The target is the KTSC domain protein from Leptospira.

Target sequence: MLIKTEFSAVDRTLERHFVTSPLIKAIGYDTETRTLEIEFHTDEILTYREISFDVYVTFMAAPSKAEFWQLYIK

Starting minibinder: SNESEEEIVREIVEEAYKEFGGQIEKSTAKIIERVIARQIKQKGGFTVEEIREIVYKVFEVVVEFLKKKQQ

Structure prediction before any mutation:
Amino acid sequence: MLIKTEFSAVDRTLERHFVTSPLIKAIGYDTETRTLEIEFHTDEILTYREISFDVYVTFMAAPSKAEFWQLYIK
Amino acid sequence: SNESEEEIVREIVEEAYKEFGGQIEKSTAKIIERVIARQIKQKGGFTVEEIREIVYKVFEVVVEFLKKKQQ
């Protein structure tokens, strides 16, 4: 069966997921490129390469996203 | 197929949660389950053995991170 088309109509970039943080609005990760995207409430988006999947999951599970970012990613 | 992968991740996460015996809160294990299931669904093609390796490695890393944060 052929694709219904569209779709790349679906988001073809990293899917980012909203988080609860005074600084960070959303976080996304691409397993194939090992790329992490962080969207801030200022609408700035920073991209970090060579981030392992383990680090990404730990980031998502961290009690403070802002603290984790400052200590381990920035 | 999708349902099967999500069920496999859930079962393995539950298994790992028991094995790590109180080192991870249930809420944290649920976050791990959700994040891993999402990524496996997005890429697809993982075997049960690969999923197990991913889940246990993630649990190890998360536990070590939480220990270091407490010092």
């Amino acid at each position: 069966m052929l694709i219904k088309t569209e779709f790349s109509a679906v988001d073809r970039t990293l899917e980012r997921h909203f988080v609860t943080s005074p600084l960070i609005k959303a976080i996304g990760y691409d397993t194939e490129t090992r790329t992490l995207e962080i969207e801030f409430h200022t609408d700035e988006i920073l991209t970090y390469r060579e981030i392992s999947f383990d680090v990404y999951v730990t980031f998502m599970a961290a009690p403070s996203k802002a603290e984790f970012w400052q200590l381990y990613i920035k | 197929s999708n349902e099967s992968e999500e069920e496999i991740v859930r079962e393995i996460v539950e298994e790992a949660y028991k094995e790590f015996g109180g080192q991870i809160e249930k809420s944290t294990a649920k976050i791990i389950e959700r994040v891993i299931a999402r990524q496996i669904k997005q890429k697809g093609g993982f075997t049960v053995e690969e999923i197990r390796e991913i889940v246990y490695k993630v649990f190890e890393v998360v536990v070590e991170f939480l220990k270091k944060k407490q010092q």

Nothing here is measured in the laboratory: all structures are computed, and each outcome is a prediction drawn from them.

The first mutant combines R38A in the binder's helix 2 with F65E in helix 3. Neither old residue has assignable contacts, because the starting design cannot be placed reliably on the target. In short, the pair likely worsens binding. The mutant is equally hard to place, leaving the cause unclear, and the starting design remains the parent sequence, meaning the best design so far.

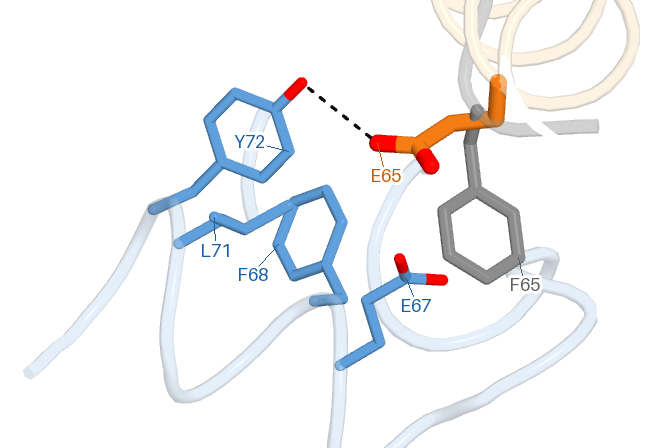
F65E near target Glu67, Phe68, Leu71 and Tyr72, with the old side chain gray, the new one orange and target residues blue. The close-ups each come from a single predicted structure, whose polar contacts are dashed; the text counts only contacts that most of the models share.

I31L alters the branching of a helix 2 side chain whose contacts are likewise undefined. Relative to the parent sequence, it makes the predicted interaction weaker. No dependable binding mode emerges to explain this, and Ile31 stays.

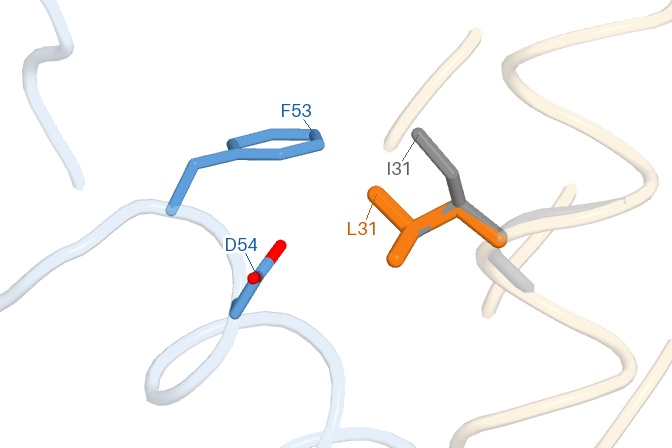
I31L, shown with target Phe53 and Asp54.

T28V swaps a hydroxyl for a methyl group in helix 2, where Thr28 has no established partner. With this change, the modelled association seems to improve. The binder now has a defined position, with Val28 grazing target Ala61. A nonpolar group may suit that neighbor, although so light a touch hardly explains the gain. T28V is carried forward.

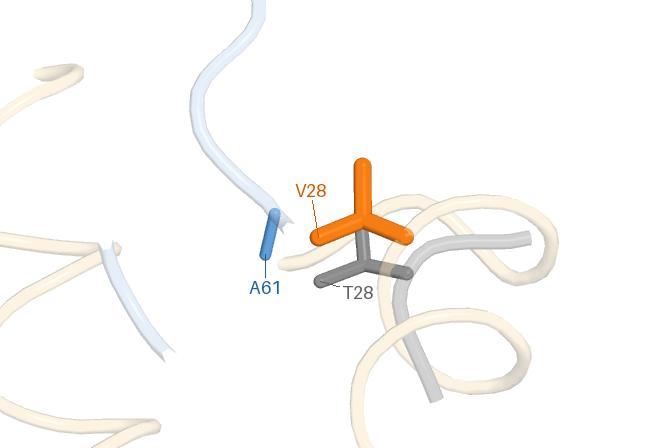
T28V beside target Ala61.

V35I and K69I come together. Binder Val35 rests against target Tyr56, Val57 and Met60, while Lys69, in helix 3, forms a salt bridge with target Glu67. If tested, this mutant is expected to come out far behind the parent sequence. Its placement becomes uncertain. Crowding at position 35 is plausible, but the two changes cannot be separated.

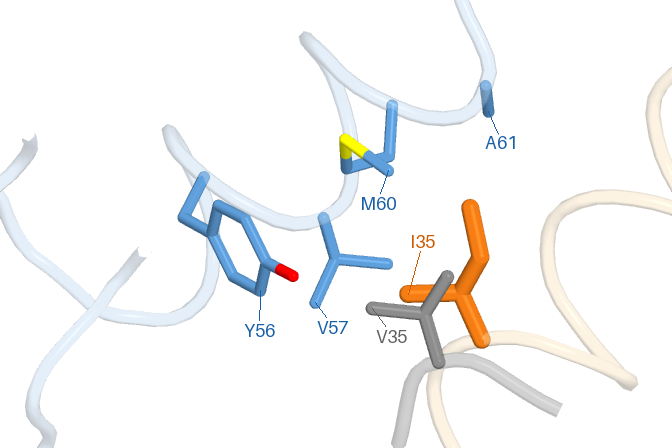
V35I with target Tyr56, Val57, Met60 and Ala61.

F65L and K68R both alter helix 3, where Phe65 lies against target Pro63, Phe68 and Tyr72, and Lys68 just reaches Tyr72. On evaluation, the mutant is predicted to bind much more weakly than the parent sequence. No reliable arrangement remains. Leucine may cover this ring-rich patch less well than phenylalanine, though K68R could also contribute.

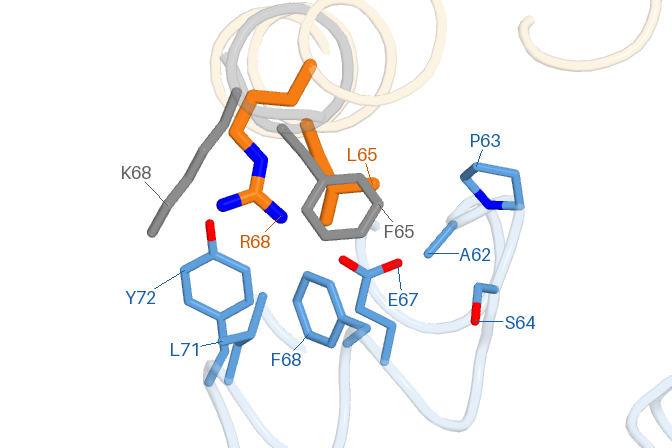
F65L and K68R, overlaid on the earlier complex near target Pro63, Phe68 and Tyr72.

R38G is paired with I54V. Binder Arg38 hydrogen-bonds to target His17 and Tyr56, and Ile54, in helix 3, leans on target Phe53. The computed result is a large regression from the parent sequence. The model no longer settles on a complex. Glycine cannot make arginine's side-chain hydrogen bonds and tends to loosen helices, either of which may matter, but I54V is not tested separately.

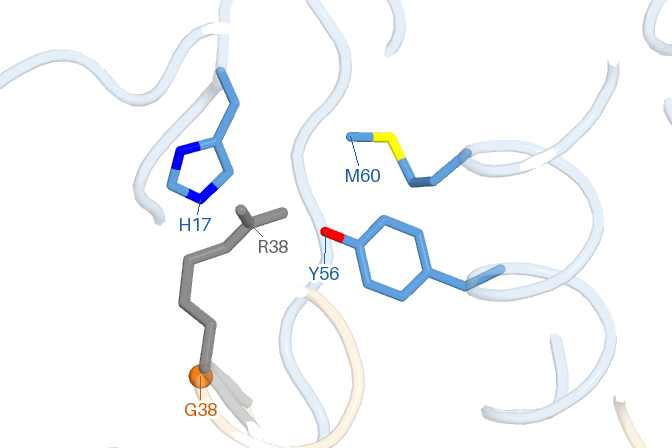
R38G with target His17, Tyr56 and Met60.

V61L lengthens a helix 3 side chain that sits against target Thr58. Put briefly, it likely gives better binding. Leu61 keeps the same partner, while binder Gln39 loses a hydrogen bond to the backbone of target Tyr29. Leucine may fill the space better and is more favorable in a helix, but the contacts alone do not account for the gain. V61L joins the parent sequence.

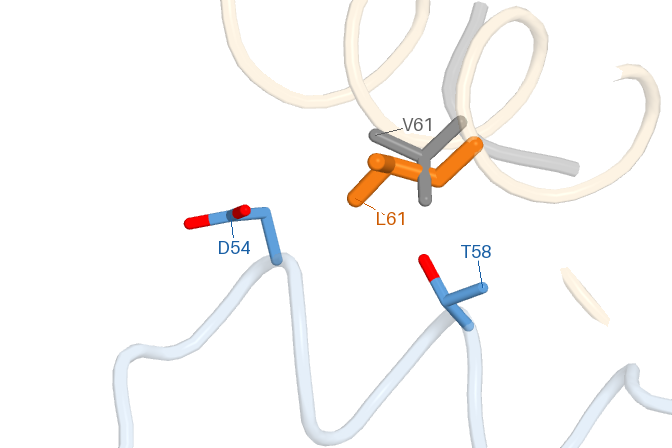
V61L near target Asp54 and Thr58.

I31Y puts an aromatic ring where binder Ile31 now meets target Ala61. Compared with the parent sequence, the predicted interaction is far weaker. The binder loses its defined position, suggesting that a large ring with a polar tip fits this small nonpolar spot poorly.

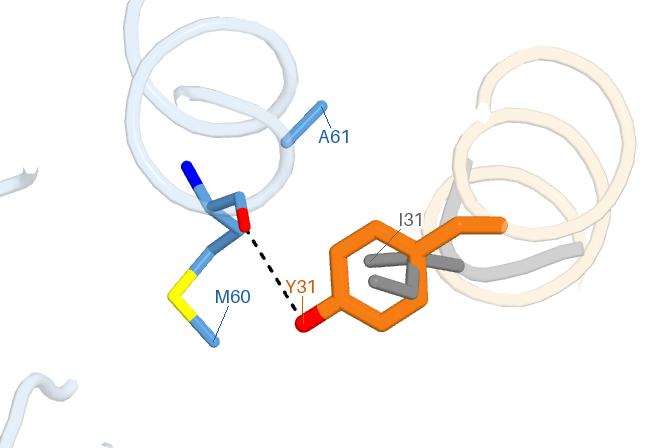
I31Y beside target Met60 and Ala61.

V35L, on its own, enlarges the binder side chain nestled among target Tyr56, Val57 and Met60. The modelled association seems to deteriorate sharply. The mutant cannot be placed with confidence. Together with the V35I mutant, this suggests a pocket with little room beyond a valine.

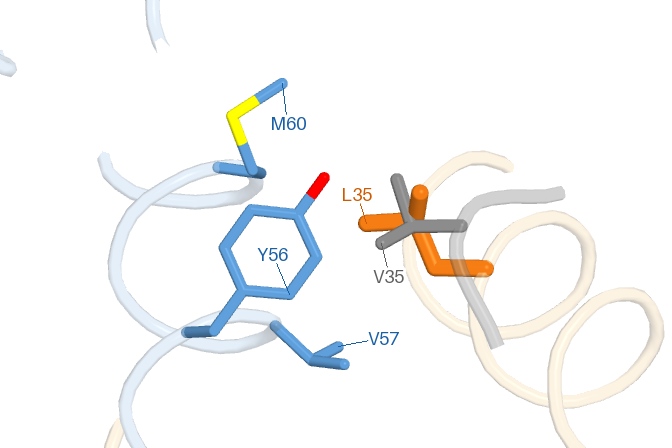
V35L among target Tyr56, Val57 and Met60.

V35L is next combined with K43Y, also in helix 2. In the parent sequence, Val35 occupies the same pocket and Lys43 lies along target Thr31 and Glu32. In a test, this mutant should fall far behind, according to the prediction. Again no trustworthy complex forms. V35L alone is enough for such a drop, so little follows about Tyr43 except that it offers no rescue.

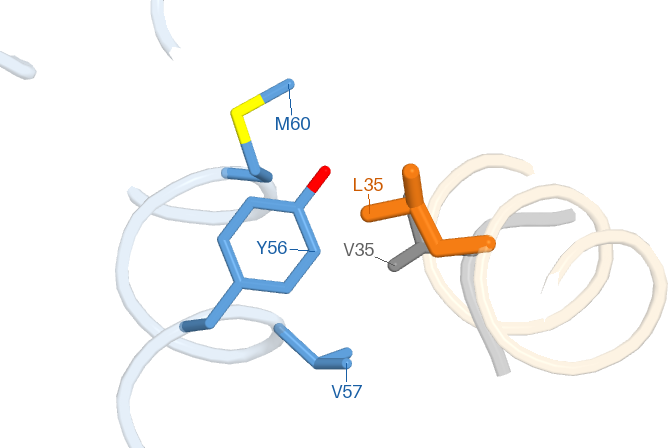
V35L from the double mutant, with target Tyr56, Val57 and Met60.

V58A trims a helix 3 residue that contacts target Asp54, Val57 and Thr58. This binder is computed to bind much more weakly than the parent sequence. Of those partners, Ala58 retains only Val57. With the surrounding binder residues as they stand, the missing methyl groups probably leave the interface underfilled.

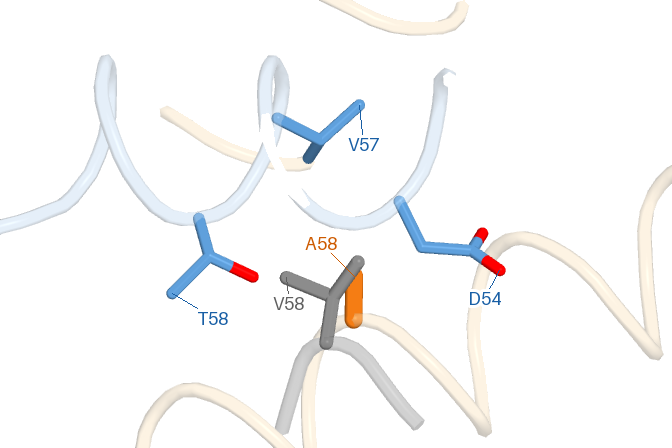
V58A facing target Asp54, Val57 and Thr58.

Q39E and K69M alter the charge of both contacting helices. Binder Gln39 lies against target Phe53 and Tyr56, and Lys69 makes its salt bridge to target Glu67. The prediction is an improvement on the parent sequence. Glu39, nearly identical to glutamine in shape, keeps both aromatic partners, and Met69 touches Glu67 without any charge pairing. The salt bridge therefore appears dispensable, but the contacts do not reveal which change helps. Both are retained.

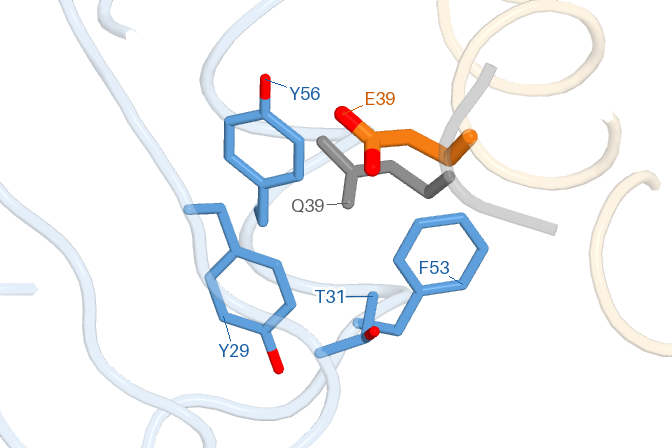
Q39E with target Tyr29, Thr31, Phe53 and Tyr56.

E39Y accompanies V58S. Binder Glu39 adjoins target Phe53 and Tyr56, while Val58 covers target Asp54, Val57 and Thr58. The short version is that binding is likely much worse. Tyr39 keeps Phe53 but trades Tyr56 for Thr31, and Ser58 only skims Val57 and Thr58. Elsewhere, binder Ile32 gains target Val57 and Val35 gains Phe53, while Phe65 loses Leu71. A bulky ring at one site and a small polar group at the other may shift the binder unfavorably, with neither change singled out.

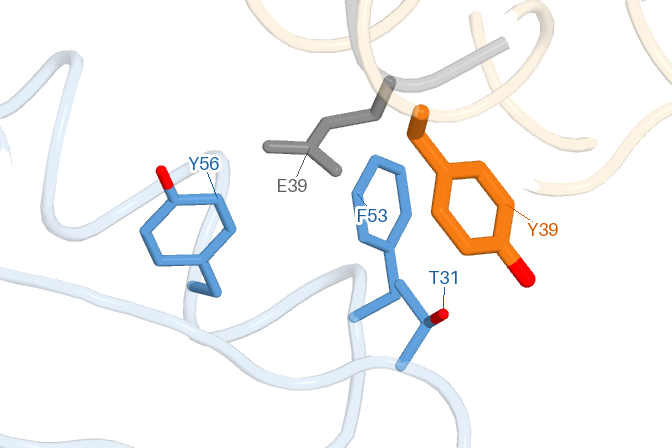
E39Y near target Thr31, Phe53 and Tyr56.

I31G removes the binder side chain resting on target Ala61. Relative to the parent sequence, it makes the computed interaction far weaker. Gly31 hardly reaches Ala61, and binder Val35 parts from target Tyr56. Since leucine and tyrosine also fare worse, the position seems to favor isoleucine's particular size and shape, and glycine may additionally destabilize the helix.

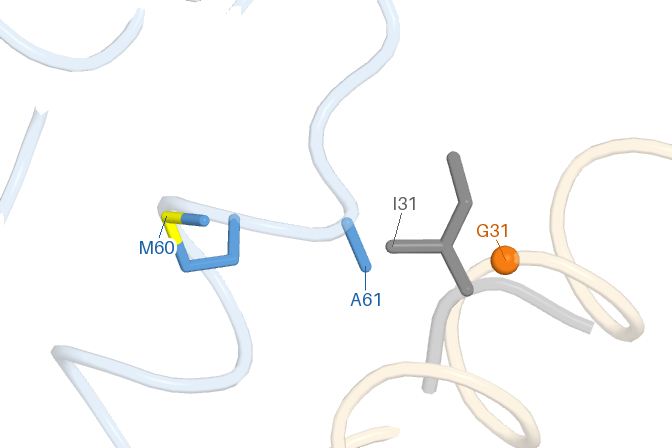
I31G beside target Met60 and Ala61.

I54T and V58A shrink residues one turn apart in helix 3. Binder Ile54 meets target Phe53, and Val58 meets target Asp54, Val57 and Thr58. With this pair, the predicted association seems to improve. Thr54 touches both Phe53 and Asp54, while Ala58 contacts Val57 and hydrogen-bonds through its backbone to Thr58. Binder Ile32, Ile36 and Phe46 gain contacts with target Val57, Phe53 and Thr31, respectively.

Shrinking both residues may let the binder settle closer. V58A alone is strongly unfavorable in the earlier model, so its effect appears to depend on context, which here includes Q39E and K69M as well as I54T. The pair enters the parent sequence.

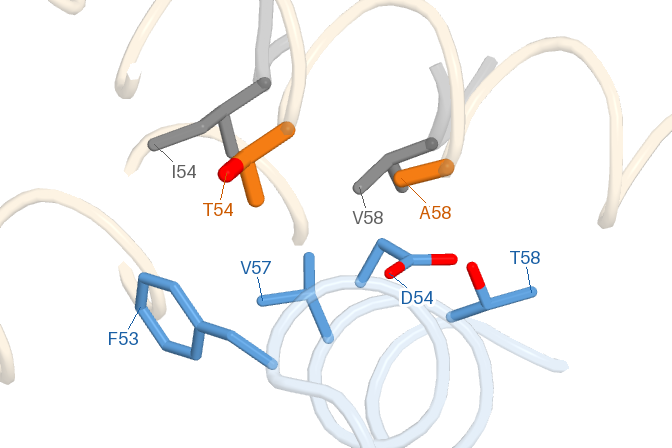
I54T and V58A with target Phe53, Asp54, Val57 and Thr58.

I36Q introduces an amide in helix 2, where Ile36 presses on target Phe53 and Val57. If tested, it is expected to finish far behind the parent sequence. The model finds no convincing placement, possibly because a polar group is costly to bury against these hydrophobic residues.

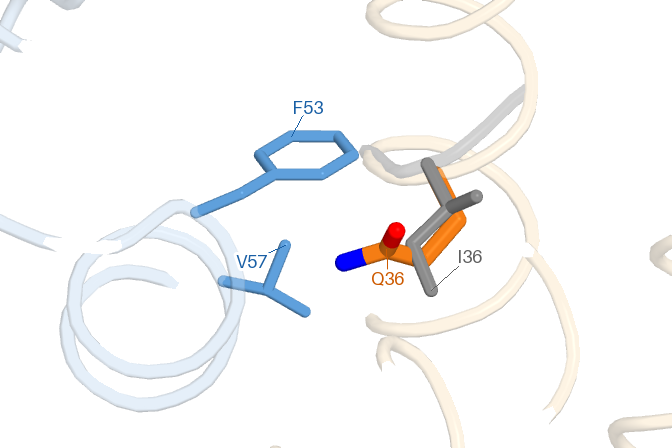
I36Q, overlaid on the earlier complex near target Phe53 and Val57.

The best design overall carries T28V, Q39E, I54T, V58A, V61L and K69M. It has a confidently modelled interface and is predicted to bind far better than the starting design.

Final sequence: SNESEEEIVREIVEEAYKEFGGQIEKSVAKIIERVIAREIKQKGGFTVEEIRETVYKAFELVVEFLKKMQQ

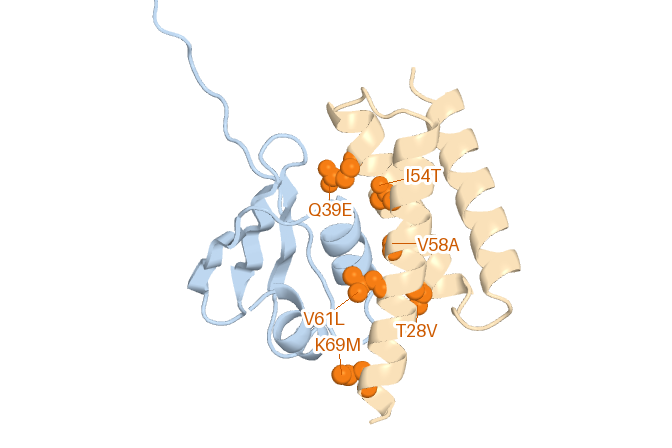
The whole final complex, with the target pale blue, the binder pale orange and side chains that differ from the start as orange spheres.

The predictions favor closely fitted nonpolar side chains along the target helix running from Phe53 to Ala61. Binder helix 2 supplies Ile31 against Ala61, Ile32 against Val57 and Ala61, Val35 against Tyr56, Val57 and Met60, and Ile36 against Phe53 and Val57. Valine is preferred to threonine at nearby position 28. From helix 3, Leu61 reaches target Val55, Thr58, Phe68 and Tyr72, while the ring of Phe65 spans the Ala62–Ser64 loop and Glu67, Phe68, Leu71 and Tyr72. Small residues at binder positions 54 and 58 are favored as a pair.

Polar contacts line the edge. Binder Arg38 hydrogen-bonds to target His17 and Tyr56, Gln42 hydrogen-bonds to Glu15, and Lys43 forms a salt bridge with Glu32, although none is tested in isolation. A positive charge opposite target Glu67 seems unnecessary.

The models argue against enlarging binder Val35, replacing Ile31 with leucine, tyrosine or glycine, putting a polar side chain such as glutamine at position 36, and shrinking position 58 on its own. They also favor keeping Arg38 and Phe65, more tentatively, because each is only ever replaced alongside another change.